# Side-chain requirements of a minibinder against a Filimonas zeae helix-turn-helix protein

The target was a Cro/C1-type HTH DNA-binding domain-containing protein from Filimonas zeae, possibly a single domain of it: MITEPPFSTAKKLIDSGHIQNIKDLLDTVPKTRLARAMKTAPERFNKLIENPPLFTFEDAYKIADLIGVDERTLVLIIHEEKVRQQQFKEKAQKTKTKK

The starting design was a helical minibinder of 76 residues: SKELKRQFDKIQRTLRRIMDKVDEENGPVEILRKPVKKIRKARIAYENADLGGAEEFIREARKDIKRLRREVKANQ

This is the structural model for those sequences.
């Protein structure tokens, strides 16, 4: 359960469908605030963000608890971040192949 | 561009401060909907190298945030 911003704000935006992936979450919760609250080194947290499959279930449970949402919701948000990054990679690849 | 990233970062920080205030005062989350949506669109446009689109969304977000700041102040 979270009762203070920015985590309580993130909960409301998740519940309303405005946060669907980790990038959306970071628009509301500064990266350093989230890493600190998770007690995760900034370097490790950067690696997790850049490669979502590296998130452990424990990482997801910590974030879900900090925000006050169901852990399954957080697992989905992490999965959607993986999807987002793959789609971005595919678009960047198409742009690169233009003469 | 560097200038566009600076504008985005500034508006994002401003929006976060306002969101914190709205939350602290138990305000309705729906007043945040428009600026939150515009910031997301600006980020997506910027990430897709659509700098014109990003600039447009940032400008619209700034208008929404200015209105929101007045509403938040009026409730204090």
């Amino acid at each position: 359960m979270i009762t203070e911003p920015p985590f309580s704000t993130a909960k409301k935006l998740i519940d309303s469908g405005h946060i669907q992936n980790i990038k959306d979450l970071l628009d509301t919760v500064p990266k350093t605030r989230l890493a600190r609250a998770m007690k995760t080194a900034p370097e490790r947290f950067n690696k997790l963000i850049e490669n979502p499959p590296l998130f452990t279930f424990e990482d997801a449970y910590k974030i879900a608890d900090l925000i006050g949402v169901d852990e399954r919701t957080l697992v989905l948000i992490i999965h959607e971040e993986k999807v987002r990054q793959q789609q971005f990679k595919e678009k960047a690849q198409k742009t690169k192949t233009k003469k | 561009s560097k200038e566009l990233k600076r504008q985005f970062d500034k508006i994002q920080r401003t929006l976060r401060r306002i969101m914190d205030k709205v939350d602290e005062e138990n305000g309705p989350v729906e007043i945040l909907r428009k600026p939150v949506k515009k910031i997301r669109k600006a980020r997506i446009a910027y990430e897709n190298a659509d700098l014109g689109g990003a600039e447009e969304f940032i400008r619209e977000a700034r208008k929404d945030i200015k209105r929101l700041r007045r509403e938040v102040k009026a409730n204090q």

The binder's first helix lay across the target's Pro5 to Lys12 and Leu26 to Pro30. Its second helix ran past the target's Lys12 and His18 towards Lys23, Asp24, Asp27, Arg84 and Phe88. All structures and effects described here were predicted computationally, and real binding may differ. Each design was built on the best one so far, termed the parent sequence, and compared with it.

## The second helix and its charged neighbours

The first design changed the binder's Ile44, which had no steady contact with the target, to Tyr. Where this substitution was made, predicted affinity slipped. The complex could no longer be placed with confidence, and the original contacts did not explain why.

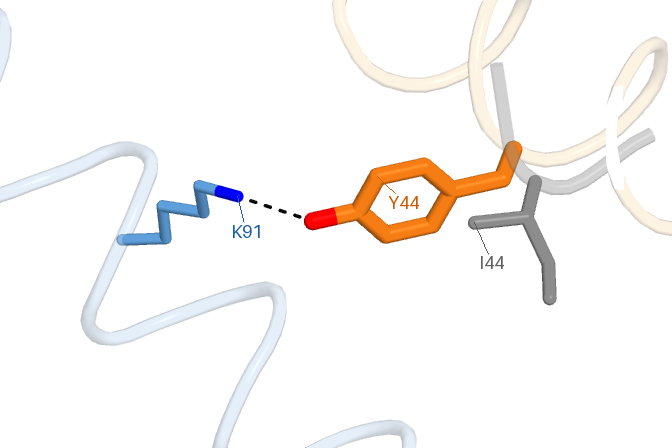
Ile44 to Tyr near the target's Lys91, with the old side chain in gray, the new one in orange and target residues in blue. Only one of the repeated predictions is pictured each time, with dashes for its possible hydrogen bonds; the description keeps to bonds found in a majority of the models.

The binder's Glu47, which formed a salt bridge with the target's Arg84 and packed against its Phe88, was changed to Asp. Set against the parent sequence, the variant was inferior in modelled binding. No reliable pose emerged. Asp keeps the charge but is one methylene shorter, so it may have lacked the necessary reach.

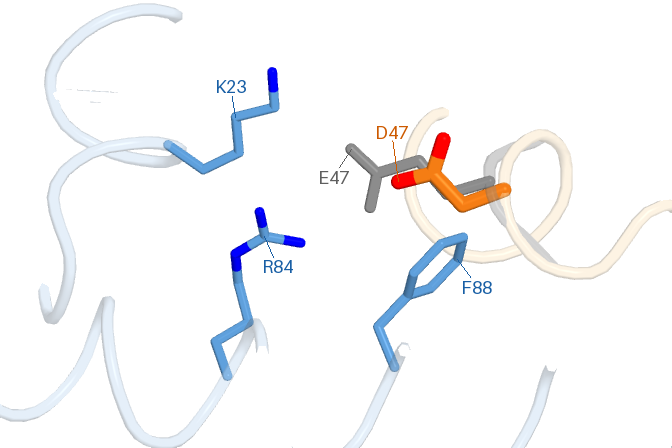
Glu47 to Asp, laid onto the parent's pose, with the target's Lys23, Arg84 and Phe88.

One design combined Arg16 to Ile, Leu32 to Tyr and Glu47 to Tyr. Arg16 had hydrogen-bonded to the backbone of the target's Leu26 and Asp27 and rested on its Pro30, Leu32 had grazed its Thr9, and Glu47 had met its Arg84 and Phe88. The prediction was reduced binding. The docking became uncertain, plausibly through lost polar contacts, although no single substitution could be blamed.

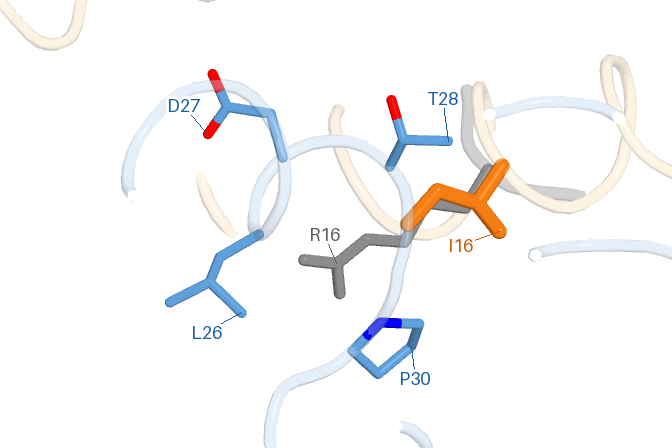
Arg16 to Ile, laid onto the parent's pose, with the target's Leu26, Asp27, Thr28 and Pro30.

Arg43 to Glu reversed the charge of a binder residue that packed on the target's Lys23 and Asp27 and formed salt bridges with its Asp24 and Asp27, while lying near the like-charged Arg84. Relative to the parent sequence, computed affinity was lowered. The binder found no dependable position. Attraction to the target's acidic pair had probably mattered more than repulsion from its Arg84.

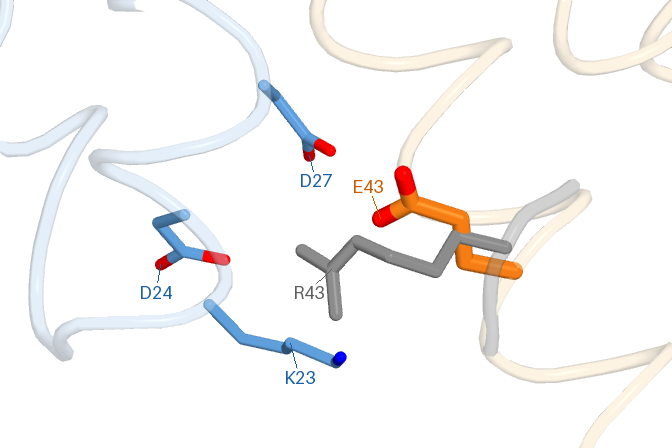
Arg43 to Glu, laid onto the parent's pose, with the target's Lys23, Asp24 and Asp27.

## The polar anchors of both helices

The binder's Asp23 packed on the target's Pro5, Ser8 and Thr9, hydrogen-bonded to Ser8 and to both the side chain and backbone of Thr9, and paired with Lys12. It was changed to Tyr. In silico, affinity declined relative to the parent sequence, and the arrangement of the chains was left unresolved. A small carboxylate can satisfy hydroxyls, backbone and a lysine together, which a large neutral ring probably could not.

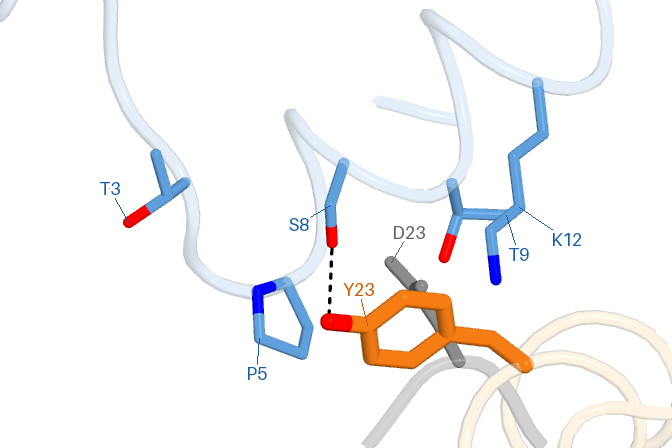
Asp23 to Tyr, with the target's Thr3, Pro5, Ser8, Thr9 and Lys12.

Arg16 to Val, Asp23 to Ser and Val29 to Gln were introduced together. These replaced the binder's link to the target backbone at Leu26 and Asp27, its polar network around the target's Ser8, Thr9 and Lys12, and its packing on that lysine. The result was predicted to be a poorer binder than the parent sequence. It gave no trustworthy complex, and the individual contributions could not be separated.

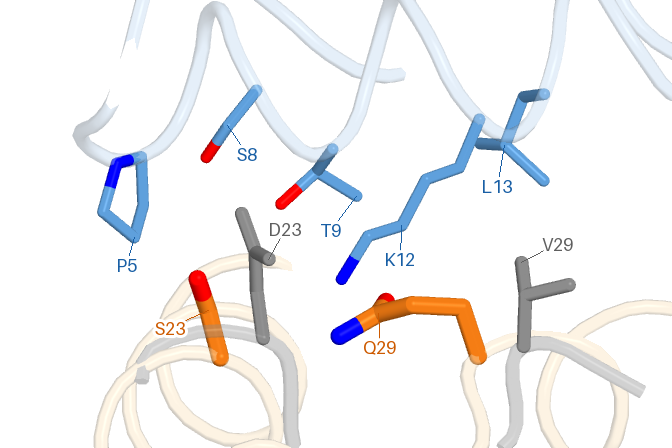
Asp23 to Ser and Val29 to Gln, laid onto the parent's pose, with the target's Pro5, Ser8, Thr9, Lys12 and Leu13.

The binder's Arg43, partner of the target's Asp24 and Asp27, was next changed to Tyr. With this substitution, expected affinity fell, and the pose was again in doubt. Since neutral and acidic replacements had both fared poorly, the positive charge itself appeared to be important.

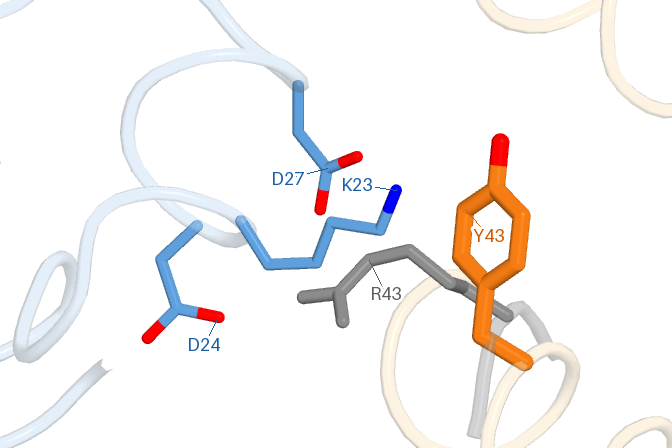
Arg43 to Tyr, laid onto the parent's pose, with the target's Lys23, Asp24 and Asp27.

## Contacts around the target's Lys12, Asp27 and Arg84

Another design combined Leu4 to Ala, Asp9 to Lys and Val29 to Ile. The binder's Leu4 and Asp9 had no stable target contacts, whereas Val29 packed on the target's Lys12. Against the parent sequence, modelled binding was far superior, and all three substitutions were carried forward. Ala4 and Lys9 remained out of contact, but Ile29 reached the target's Leu13 as well as Lys12. The binder's Gln12 also gained packing on the target's Asp27, and its Asp23 on the target's Lys12. The extra carbon of Ile may have improved the hydrophobic fit, but its effect was not isolated.

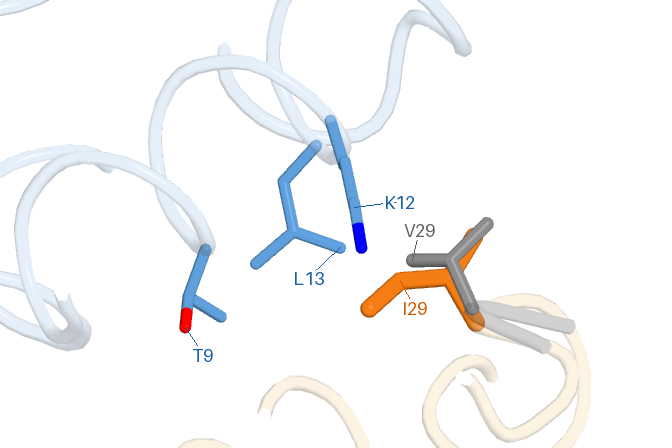
Val29 to Ile, with the target's Thr9, Lys12 and Leu13.

The binder's Gln12, which hydrogen-bonded to and packed on the target's Asp27, was changed to Ile. The prediction was greatly reduced binding. Ile12 kept the packing but could not donate a hydrogen bond, suggesting that the target's carboxylate needed a suitably placed polar partner.

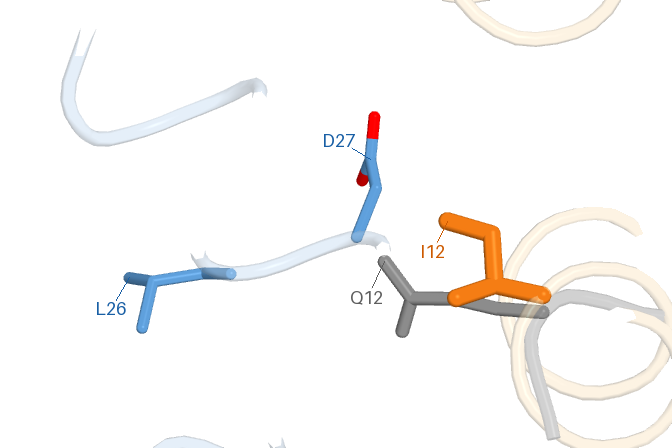
Gln12 to Ile, with the target's Leu26 and Asp27.

Glu47 to Asp was examined in the new parent sequence, where Glu47 still engaged the target's Arg84 and Phe88. Computed affinity was lowered. Asp47 only brushed these residues, and the binder's Gln12 lost its packing on the target's Asp27. This supported the inference that length mattered alongside charge.

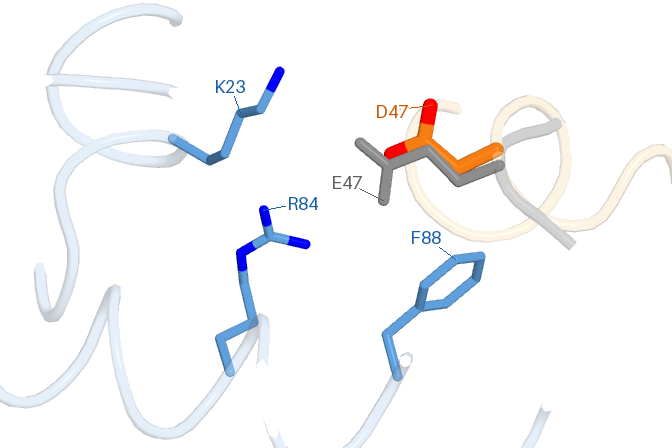
Glu47 to Asp, with the target's Lys23, Arg84 and Phe88.

## The third helix and the length of the first

Glu60 to Lys altered a residue in the binder's third helix that had no consistent target contact. In silico, affinity improved over the parent sequence, and the substitution was retained. Lys60 made no steady contact either, so the interface offered no explanation. An indirect effect on the binder's fold or charge distribution was possible.

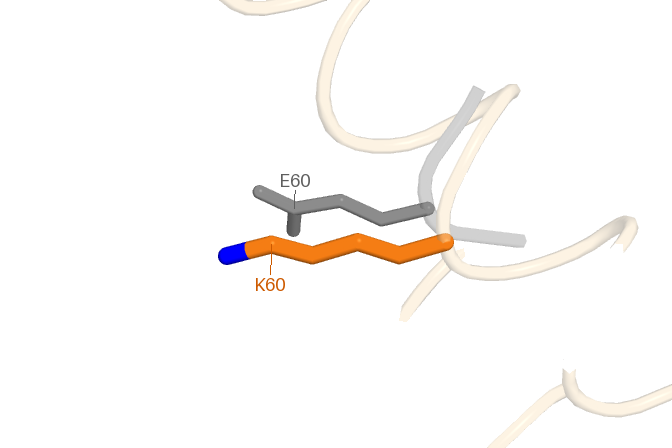
Glu60 to Lys, with no target residue close enough to be drawn.

The binder's Gln12, hydrogen-bonded to the target's Asp27, was then changed to Asn. This was predicted to be a much poorer binder than the parent sequence, and no convincing pose was obtained. Asn carries the same amide on a shorter chain. Together with the Ile variant, it suggested that both hydrogen bonding and reach were required.

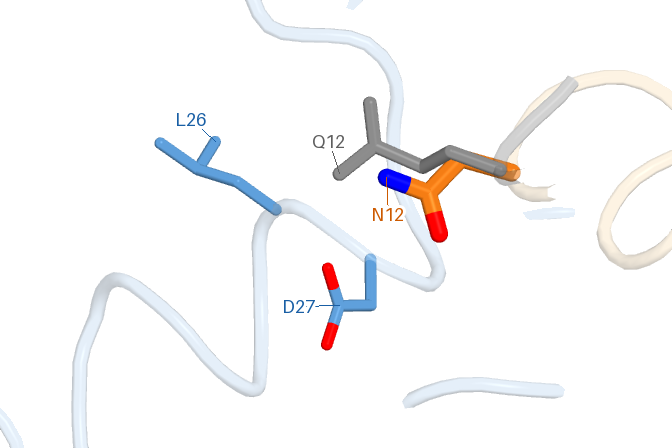
Gln12 to Asn, laid onto the parent's pose, with the target's Leu26 and Asp27.

The binder's Phe8, which made only glancing contact with the target's Asp27, was changed to Leu. Where this substitution was made, predicted affinity dropped sharply. Leu8 had no steady target contact. Further along the helix, Asp20 lost its packing on the target's Pro5, while Asp23 lost its packing on the target's Ser8 and its bond to the Thr9 backbone. These distant losses hinted that the helix had shifted, although the local contacts did not show why.

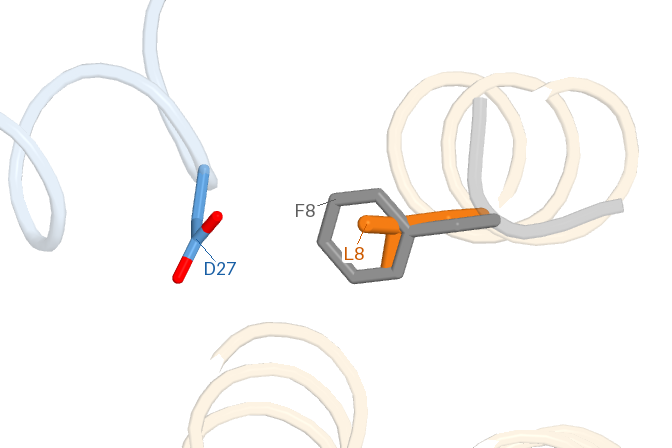
Phe8 to Leu, with the target's Asp27.

Asp20 to Tyr replaced a binder residue that packed only on the target's Pro5. Compared with the parent sequence, the variant was far superior in modelled binding, and it became the new parent. Tyr20 packed on the target's Pro5, Pro6 and Thr9 and hydrogen-bonded to the backbone of its Thr28. Aromatic rings pack well against prolines, and the hydroxyl probably helped by securing this ring to another segment of the target.

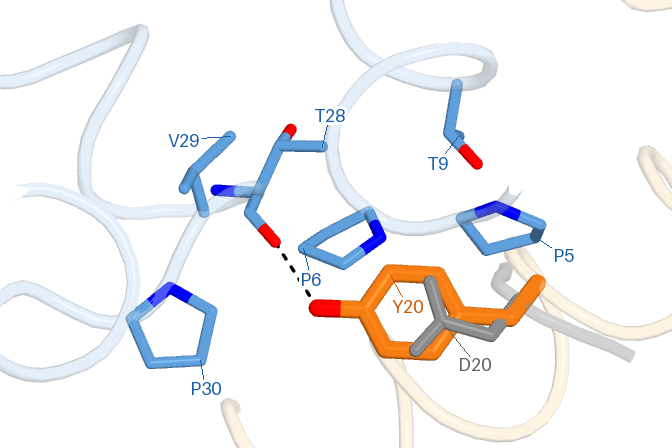
Asp20 to Tyr, with the target's Pro5, Pro6, Thr9, Thr28, Val29 and Pro30.

The binder's Arg16, bonded to the backbone of the target's Leu26 and Asp27 and lying on its Pro30, was changed to Asn. The prediction was a large reduction in binding. Asn16 kept only the bond to the Asp27 backbone. Arginine's long chain and broad guanidinium group were probably needed to span this site.

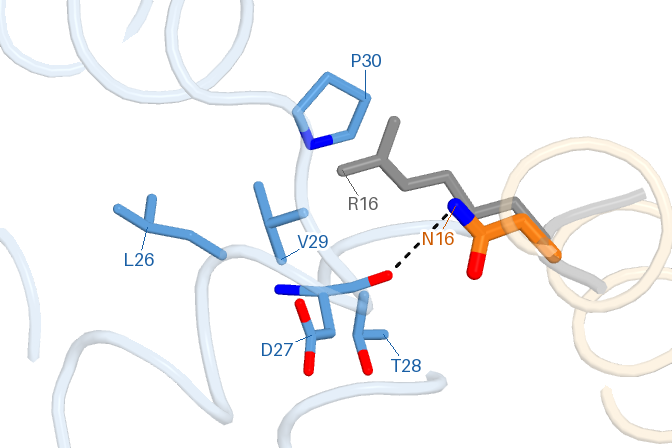
Arg16 to Asn, with the target's Leu26 to Pro30.

## The start of the second helix and the interface rim

Ile29 to Trp enlarged the binder residue that packed on the target's Lys12 and Leu13. Relative to the parent sequence, computed affinity was greatly lowered. Trp29 kept these contacts and added the target's Thr9, while the binder's Arg16 and Met19 gained packing on the target's Asp27 and Leu13, respectively. However, the binder's Asp23 lost its packing on the target's Lys12. The bulky indole may have crowded that anchor, so additional contacts did not mean a better fit.

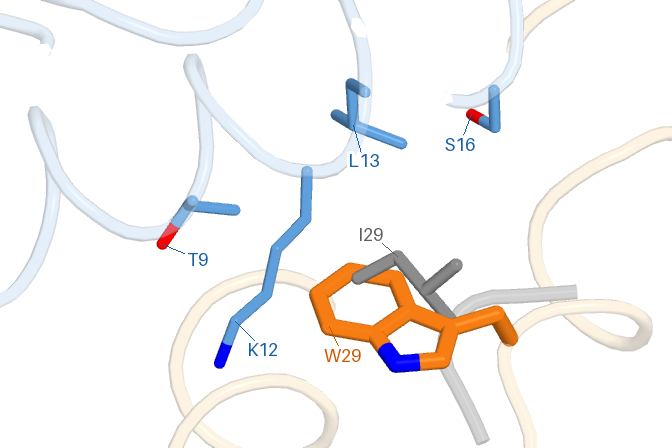
Ile29 to Trp, with the target's Thr9, Lys12, Leu13 and Ser16.

Arg16 to Pro, Ile29 to Phe and Glu30 to Pro were made together. Arg16 had engaged the target's Leu26, Asp27 and Pro30, Ile29 its Lys12 and Leu13, and Glu30 had just skimmed its His18. In silico, affinity declined steeply, and the binder could not be reliably positioned. Prolines can disrupt helices, but lost arginine contacts or the larger residue at position 29 could also have contributed.

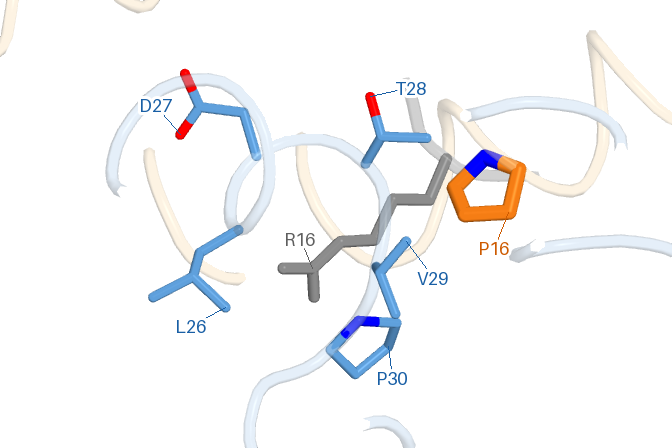
Arg16 to Pro, laid onto the parent's pose, with the target's Leu26 to Pro30.

The binder's Arg33, which packed on the target's His18, was changed to Gln. Predicted binding was about on par with the parent sequence, which was kept. Gln33 preserved the packing, suggesting that this contact did not depend on a positive charge.

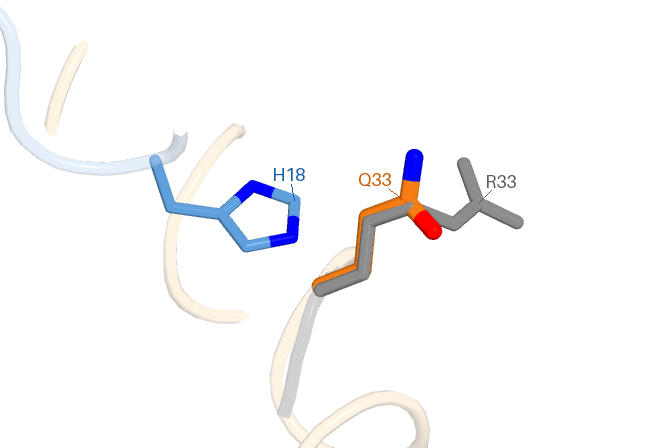
Arg33 to Gln, with the target's His18.

Phe8 to Met replaced the binder side chain that lightly touched the target's Asp27. With this substitution, expected affinity was roughly preserved, and the parent sequence was unchanged. Like Leu8, Met8 had no steady target contact, so neither that contact nor an aromatic ring seemed essential. Flexible Met may have fitted within the binder where branched Leu did not.

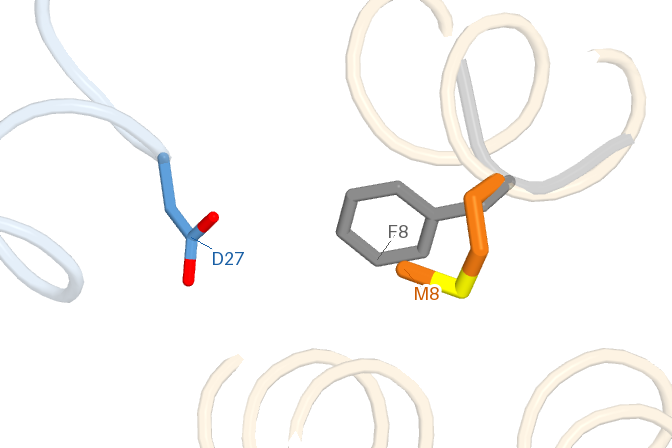
Phe8 to Met, with the target's Asp27.

## What the target favored

The best design carried Leu4 to Ala, Asp9 to Lys, Asp20 to Tyr, Val29 to Ile and Glu60 to Lys. It was predicted to bind far better than the starting design, with a confidently modelled interface.

Its sequence was: SKEAKRQFKKIQRTLRRIMYKVDEENGPIEILRKPVKKIRKARIAYENADLGGAEEFIRKARKDIKRLRREVKANQ

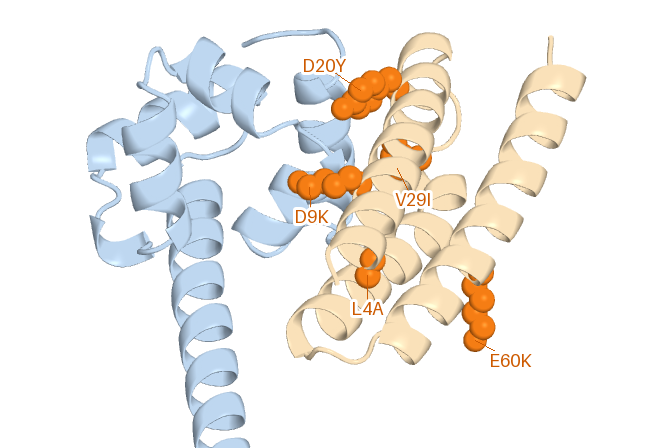
The final complex, with the target in pale blue, the binder in pale orange and side chains that differ from the start as orange spheres.

On the binder's first helix, the predictions favored a long hydrogen-bond donor, Gln12, facing the target's Asp27, and Arg16 spanning the target's Leu26 to Pro30. They favored the aromatic Tyr20 against the target's Pro5 and Pro6, and the small acidic Asp23 among its Ser8, Thr9 and Lys12. On the second helix, they favored a medium-sized aliphatic residue at position 29 against the target's Lys12 and Leu13, with Ile supported only as part of a combined change. Position 43 called for a positive charge beside the target's Asp24 and Asp27, and position 47 for an acid long enough to reach its Arg84.

The binder's position 33 tolerated Gln and position 8 tolerated Met, while Lys was preferred at position 60 for unclear reasons. The predictions argued against shortening the polar side chains at binder positions 12, 16 and 47, removing the charge at 23 or 43, or introducing Leu at 8, Trp at 29 or Tyr at 44.